Side-chain changes in a minibinder against an Aureispira DUF4783 protein

Our target is a DUF4783 domain-containing protein from Aureispira, possibly just one domain of it: MKTLLLLLVATTLYGQPDFKSVISAIKAGNTAGIGAYMDANVEVTVGDKDGIYAKSKAISVVSDFFKEHIPSNCSLVHSGAARDEASYYCIGNLSAKGAQYRVYIFFKKVGGTYLIQEMRFEKE

Our starting design is a minibinder of 84 residues: EEEEEEEEESEMVERIRDQILIIRRLLRRVKNRSDRRVLRRIKRRLERLLWSYLENGNFSEEEERLFGQLVRVVRAFRRRYLRQ

Predicted structure:
């Protein structure tokens, strides 16, 4: 009958980062939207600029990158859980101003919510 | 709608991911600026190897050699900073 489906649905409700919303925000160049998923301090790497920044500065760094390299598309390539079960990562492909970038994003569960700990944009 | 989970990661993807996690643990402990810079560089190289493996399904001979070298360096950092 249908009892097994109820159990399967329950297991699929376990939390994961909202990878698609973050990727969609990147595609749109929506740095405020990305910032909603950031922890208080985020490591950001864009090109050869690299540092650990407070959230507002991290948003500014990413915004400056998008001003010079306007996103046209961003797609999720891969995502996975880390061994500690409290961390997740995703890998995306960003098209921006005719160039391709590899995107790596690391999330950690903080107070019941998955927040970005690191973002890396590397020209392919 | 139900999100598609990664059913099963290849053994190599898990190995690369584990090295990256070890580096993140090291970066919580290591305060020396030079060592931190080296660890971040290794992490970036491992992230590039992860991307390449996911895209191609394998490593080139050069990539296999690089991964082996990076694993050995991470092991040396682990012995220095995470062993008693």
């Amino acid at each position: 009958m249908k009892t097994l489906l109820l159990l399967l649905v329950a297991t699929t409700l376990y939390g994961q980062p909202d990878f698609k919303s973050v990727i969609s925000a990147i595609k749109a160049g929506n740095t405020a939207g990305i910032g909603a998923y950031m922890d208080a301090n985020v490591e950001v790497t864009v090109g050869d600029k690299d540092g650990i920044y407070a959230k507002s500065k991290a948003i500014s760094v990413v915004s400056d990158f998008f001003k010079e390299h306007i996103p046209s598309n961003c797609s999720l390539v891969h995502s996975g859980a880390a061994r500690d079960e409290a961390s997740y990562y995703c890998i995306g492909n960003l098209s921006a101003k005719g160039a391709q970038y590899r995107v790596y994003i690391f999330f950690k569960k903080v107070g019941g919510t998955y927040l970005i700990q690191e973002m890396r944009f590397e020209k392919e | 709608e139900e999100e598609e989970e990664e059913e099963e990661e290849s053994e190599m993807v898990e190995r690369i991911r584990d090295q990256i996690l070890i580096i993140r643990r090291l970066l919580r402990r290591v305060k020396n600026r030079s060592d931190r810079r080296v660890l971040r560089r290794i992490k970036r190289r491992l992230e590039r190897l992860l991307w390449s493996y996911l895209e191609n399904g394998n490593f080139s001979e050069e990539e296999e050699r690089l991964f082996g070298q990076l694993v050995r360096v991470v092991r040396a950092f682990r012995r220095r900073y995470l062993r008693q």

The site is mostly a surface of beta strands. The target displays aromatic and nonpolar side chains there, including Tyr89, Ile91, Tyr104 and Phe106, alongside charged ones such as Glu43, Arg102, Glu118, Arg120 and Glu122. A neighbouring loop contributes Ala82 and Arg83. The binder lays its first and second helices across this surface.

All the structures and outcomes here come from prediction, not measurement, and real binding may differ. We compare each candidate with the working design, meaning the best one so far, which to begin with is the starting sequence.

We begin in the binder's second helix with W51F, which comes out about level in the prediction. Trp51 rests against the target's Ile91 and Arg102. Phenylalanine keeps those partners and also reaches Tyr104, Arg120 and Glu122. The wider reach brings no clear benefit, so it seems that either aromatic ring can cover this spot. We keep the tryptophan.

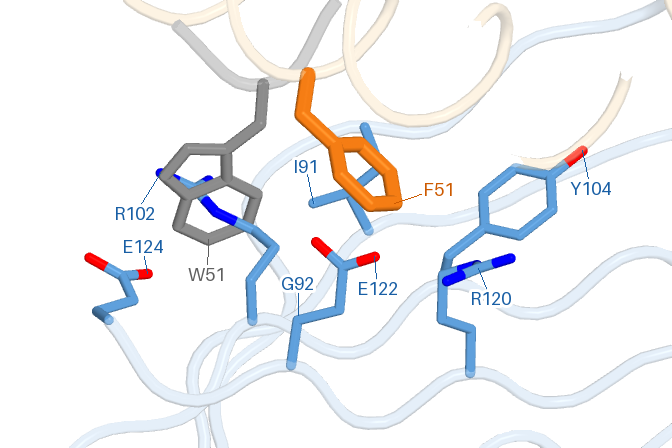
W51F near the target's Ile91, Arg102, Tyr104, Arg120 and Glu122, with the old side chain in gray, the new one in orange and target residues in blue. Here and below, any dashes link polar atoms that lie close in one sampled model; only those that persist from model to model count as bonds in the text.

In the first helix, V13F leaves the modelled interface essentially unchanged. The binder's Val13 only grazes His78 and Tyr89 of the target, and the much larger phenylalanine does no more. Extra bulk probably counts for little when it fails to settle against the surface. Valine stays.

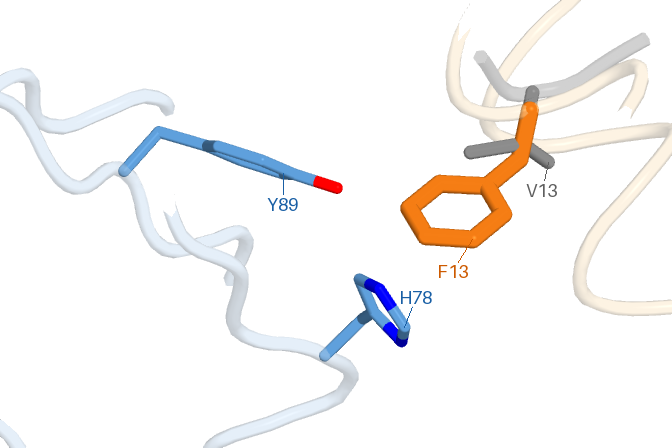
V13F with the target's His78 and Tyr89.

The mutation R44K is predicted to be harmless, though no real help. On the second helix, Arg44 forms a salt bridge with the target's Asp50, but also lies against Arg120, another positive charge. Lysine makes no lasting contact at all. The pose shifts, so that the binder's Glu14 meets the target's Arg83 while its Arg17 leaves Tyr89. Gains and losses may simply cancel, and the mutation is not adopted.

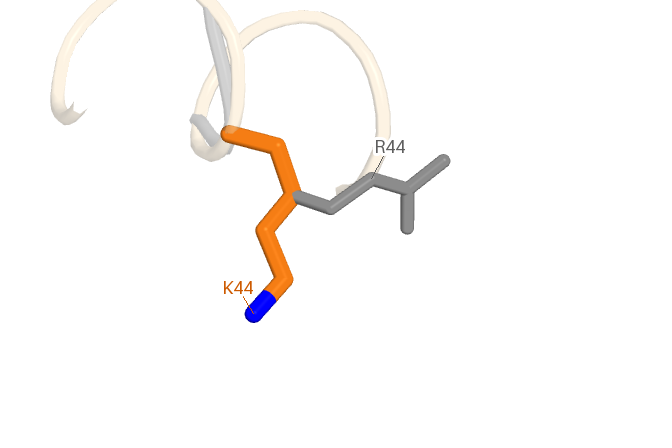
R44K, with the old binder overlaid on the new pose and no target residue near enough to draw.

Near the start of the first helix, E2D performs much like the working design in silico. Neither glutamate nor the shorter aspartate holds any contact with the target, and the charge is the same, so there is little for the interface to respond to. We stay with Glu2.

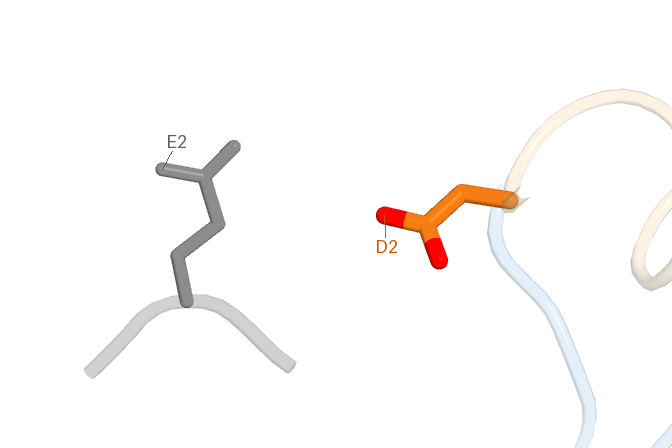
E2D, shown with the old binder superimposed on the new pose and no target residue within drawing range.

With R17F, the modelled interface improves. Arg17, in the first helix, hydrogen-bonds to the backbone of the target's Ala81 and leans on Tyr89. Phenylalanine gives up the hydrogen bond but nestles among Ala81, Ala82, Tyr89 and Phe106, and the binder's Leu21 picks up a contact with Ser87. Small alanines and aromatic rings make a largely nonpolar patch, which plausibly suits a flat ring better than a flexible, charged chain. This candidate becomes the working design.

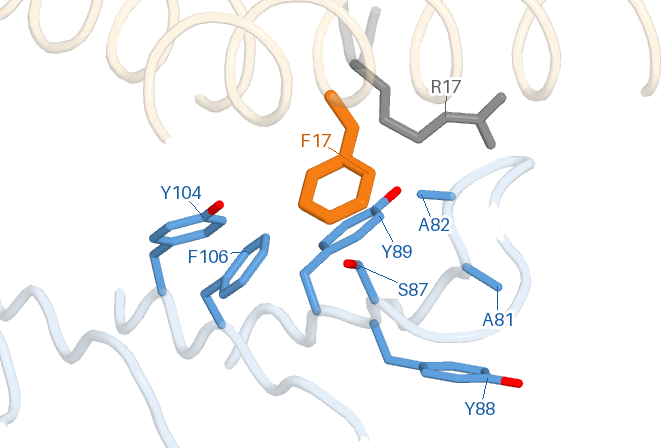
R17F among the target's Ala81, Ala82, Ser87, Tyr89 and Phe106.

Back on the second helix, E47I outperforms that design in silico by a wide margin. The binder's Glu47 has a salt bridge with the target's Arg120, but sits close to the like charge of Glu118. Isoleucine removes both the attraction and the repulsion, and packs against Tyr104 and Arg120. Remember that arginine has a hydrocarbon stretch that can serve as a packing surface. Relief from the repulsion and a snug nonpolar fit are the likely reasons, and they come despite binder Leu21 losing its contact with Ser87. We carry Ile47 forward along with Phe17.

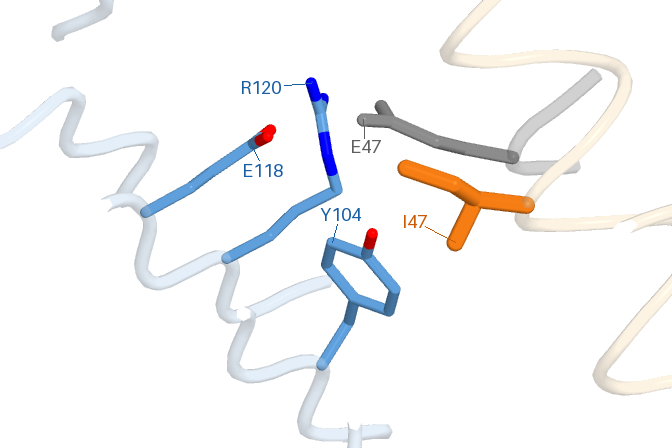
E47I beside the target's Tyr104, Glu118 and Arg120.

We return to W51F in this new background, and it is predicted to be neutral. By now the binder's Trp51 touches Ile91, Arg102, Tyr104 and Glu122 on the target. Phenylalanine holds all of these except Glu122. The two rings again look interchangeable, and Trp51 remains.

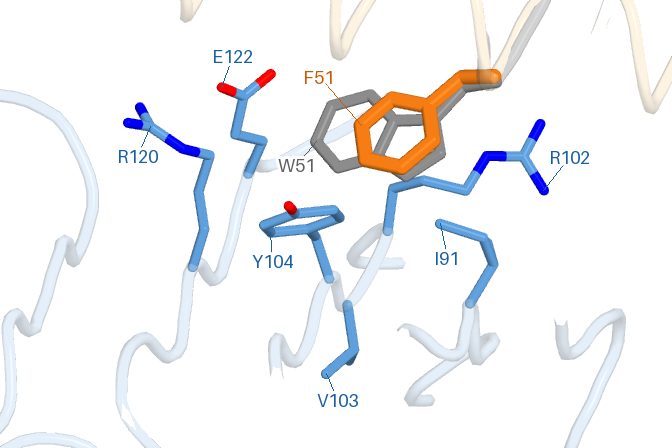
W51F with the target's Ile91, Arg102, Tyr104 and Glu122.

The candidate carrying I47Y comes out far behind in the prediction. Like isoleucine, tyrosine packs on the target's Tyr104 and Arg120, and it even adds a hydrogen bond to Glu118. Other contacts rearrange, however. The binder's Phe17 and Leu21 both lose the target's Ala82, its Leu50 moves from Tyr89 to Ile91, and its Val13 settles against Tyr89. One reading is that the large ring disturbs the seating of both helices, at a cost that a hydrogen bond cannot repay. Isoleucine stays.

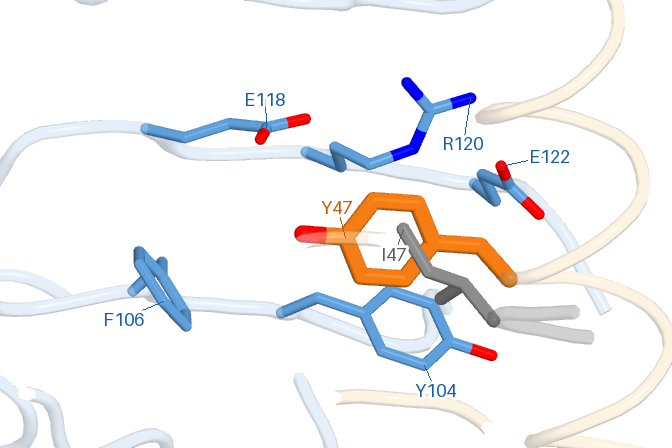
I47Y with the target's Tyr104, Phe106, Glu118 and Arg120.

L21A, in the first helix, is predicted to impair binding. The binder's Leu21 lies one turn from Phe17 and rests on the target's Ala82 and Phe106. Alanine is too short to maintain either contact. It presumably leaves part of that nonpolar patch uncovered, and we retain the leucine.

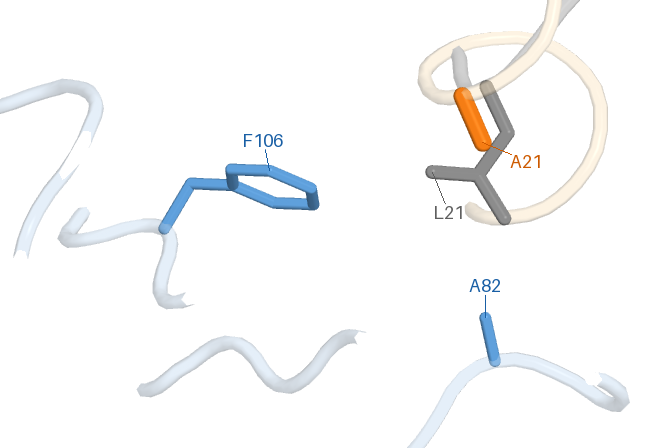
L21A opposite the target's Ala82 and Phe106.

With K43L, the modelled interface deteriorates sharply. The binder's Lys43, on the second helix, forms salt bridges with the target's Glu43 and Glu118, although Arg120 is also nearby. Leucine cannot pair with the acids and merely brushes Glu118 and Arg120. Just one helical turn from Ile47, then, the surface appears to call for a positive charge. Lys43 is kept.

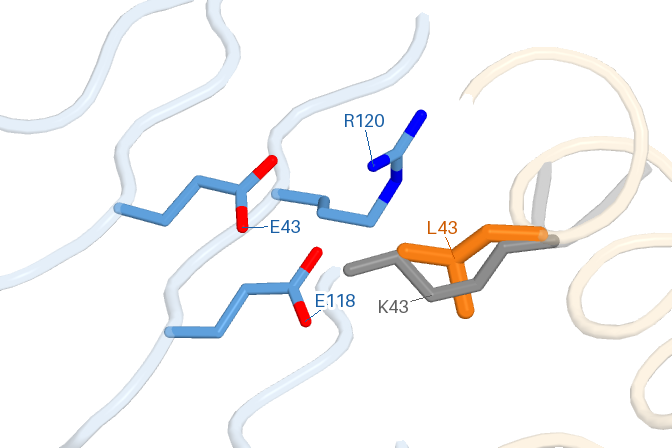
K43L near the target's Glu43, Glu118 and Arg120.

Further along that helix, E55A makes no appreciable difference in the prediction. The binder's Glu55 pairs with the target's Arg102, whereas alanine has no stable partner. Evidently this salt bridge is dispensable, perhaps because water competes well for charges at the edge of an interface. The working design is unchanged.

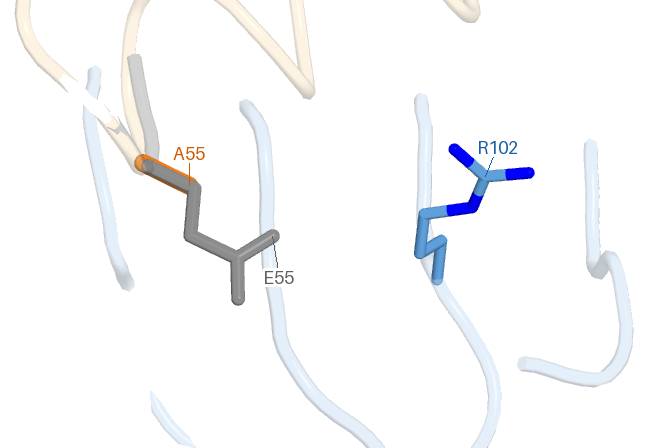
E55A and the target's Arg102.

R40K likewise ties with the working design in silico. In the current model the binder's Arg40, on the second helix, has only a glancing contact with the target's Ile52, and lysine has an equally faint one with Asp50. Binder Leu21 slips away from Ala82 with no evident penalty. The swap preserves the charge at a lightly engaged position, which may be why it matters so little. We keep Arg40.

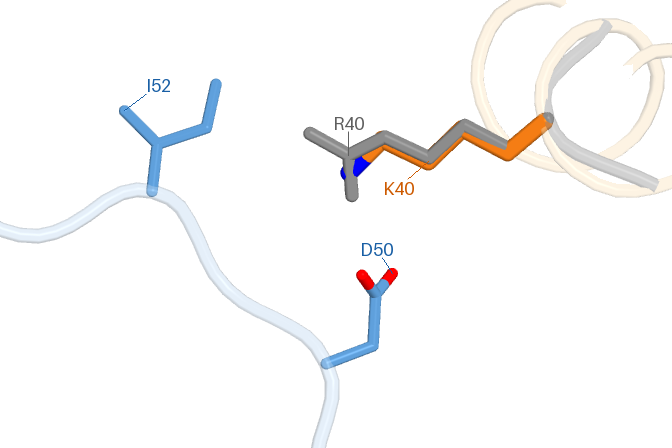
R40K with the target's Asp50 and Ile52.

R24D, on the first helix, is predicted to be harmful. The binder's Arg24 lays its chain on the target's Phe106 and makes a salt bridge with Glu118. Aspartate does neither, and puts a negative charge near that glutamate. The binder's Lys43 also loses its bridge to the target's Glu43. Lost packing and reversed charge could both contribute, and the mutation is set aside.

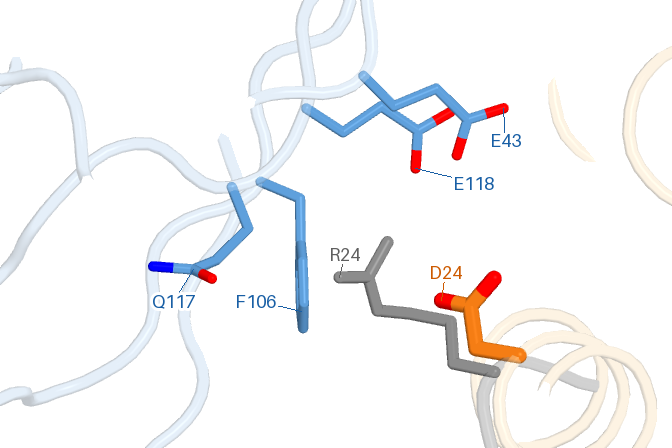
R24D near the target's Glu43, Phe106, Gln117 and Glu118.

The I47K candidate underperforms badly in silico. Lysine preserves the binder's packing against the target's Tyr104 and Arg120 and gains a salt bridge to Glu118, but it brings a positive charge close to Arg120. This mirrors the original glutamate: between an acid and a base, either charge attracts one neighbour and repels the other. Taken with the tyrosine result, it suggests that the spot prefers something both uncharged and compact. Ile47 stays in place.

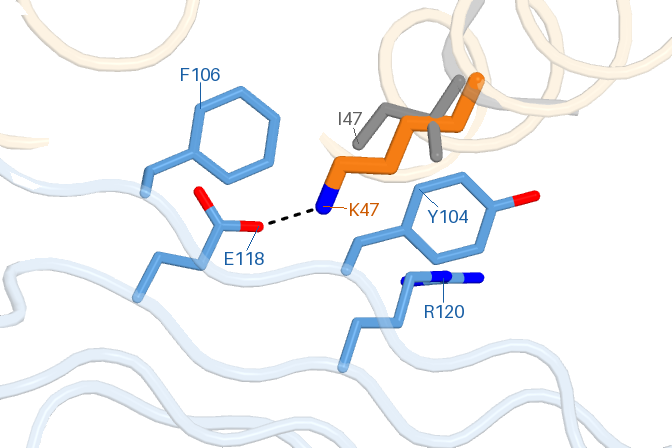
I47K with the target's Tyr104, Phe106, Glu118 and Arg120.

F17K comes out behind in the prediction. In the working design the binder's Phe17 contacts Ala82, Tyr89, Tyr104 and Phe106 of the target. Lysine behaves like the original arginine, hydrogen-bonding to the Ala81 backbone and leaning on Tyr89, while binder Leu21 gains a contact with Asp84. Both basic residues fare worse than phenylalanine, which supports the idea that covering this patch is worth more than the hydrogen bond. We hold on to the ring.

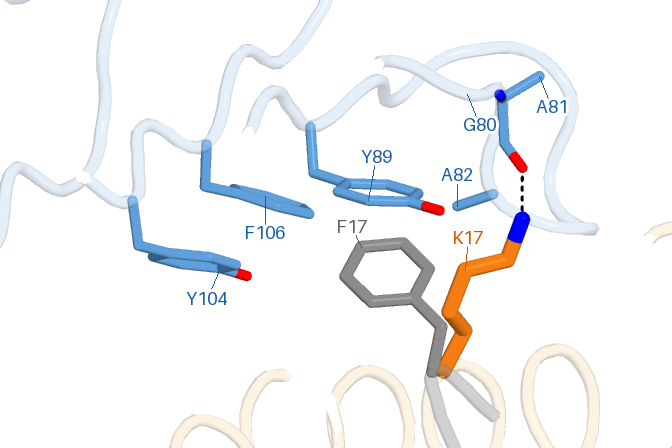
F17K among the target's Ala81, Ala82, Tyr89, Tyr104 and Phe106.

With R24Q, the modelled interface deteriorates. Glutamine keeps the contact that the binder's Arg24 makes with the target's Phe106, and it introduces no repulsion, but the salt bridge to Glu118 is gone. Since the neutral amide and the acid both fall short, the positive charge itself probably matters here. Arginine remains.

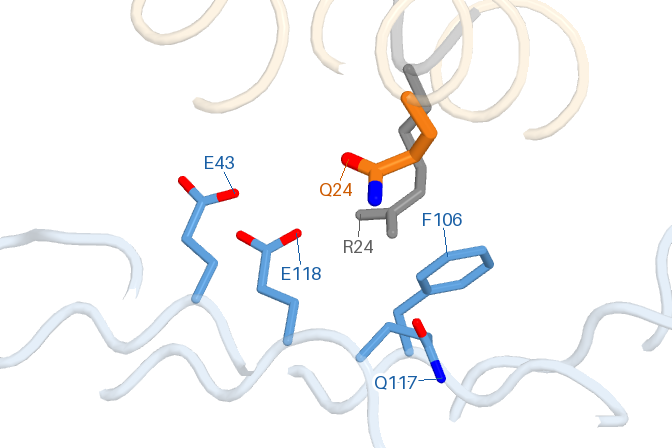
R24Q with the target's Phe106, Gln117 and Glu118.

L54V, in the second helix, is predicted to improve binding. The binder's Leu54 touches the target's His78 and Ile91, while the smaller valine touches only His78. That local loss does not explain the result, but the first helix changes too. Binder Phe17 and Leu21 both gain Ser87, and Arg24 adds a hydrogen bond to Gln117. Leu21 lets go of Ala82, and the binder's Arg28 is no longer close to the like charge of the target's Lys108. Perhaps the shorter side chain lets the whole binder settle more comfortably. We adopt Val54.

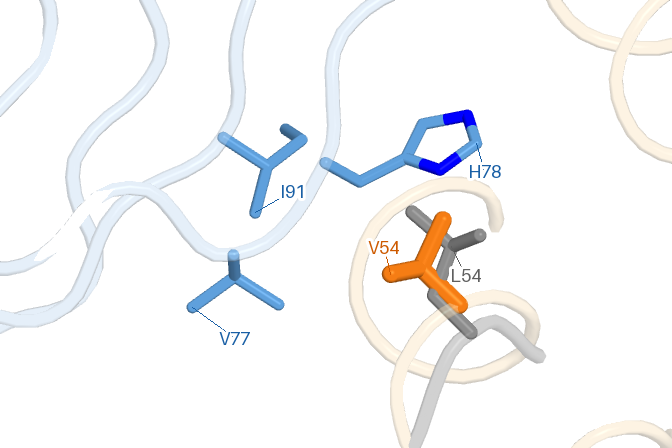
L54V near the target's Val77, His78 and Ile91.

That brings us to the best design overall, R17F/E47I/L54V, which comes out far ahead of the start in the prediction and has a confidently modelled interface: EEEEEEEEESEMVERIFDQILIIRRLLRRVKNRSDRRVLRRIKRRLIRLLWSYVENGNFSEEEERLFGQLVRVVRAFRRRYLRQ

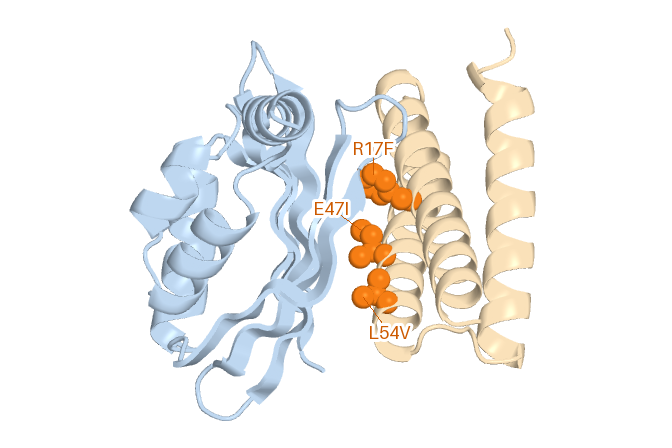
The whole final complex, with the target in pale blue, the binder in pale orange and the R17F/E47I/L54V side chains as orange spheres.

So what does this target want from a binder? The predictions favor nonpolar packing on its strands, with positive charges placed beside it. On the binder's first helix, that means an aromatic ring at position 17 for the patch around the target's Ala82, Tyr89 and Phe106, and a leucine at 21 long enough to reach Phe106. On the second helix, it means a compact nonpolar residue at 47, with isoleucine the best of those tried against the target's Tyr104 and Arg120. Tryptophan and phenylalanine serve equally at binder position 51, over the target's Ile91 and Arg102, and valine is preferred to leucine at 54, beside His78.

The charges that appear to matter are the binder's Arg24 and Lys43, which both pair with the target's Glu118, with Lys43 also reaching its Glu43. Binder positions 2, 13, 40, 44 and 55 tolerate the substitution tried at each. The predictions argue against removing the positive charge at 24 or 43, trimming 21 to alanine, putting a basic residue at 17, or placing a charge or a bulky tyrosine at 47, even when that offers a new salt bridge or hydrogen bond.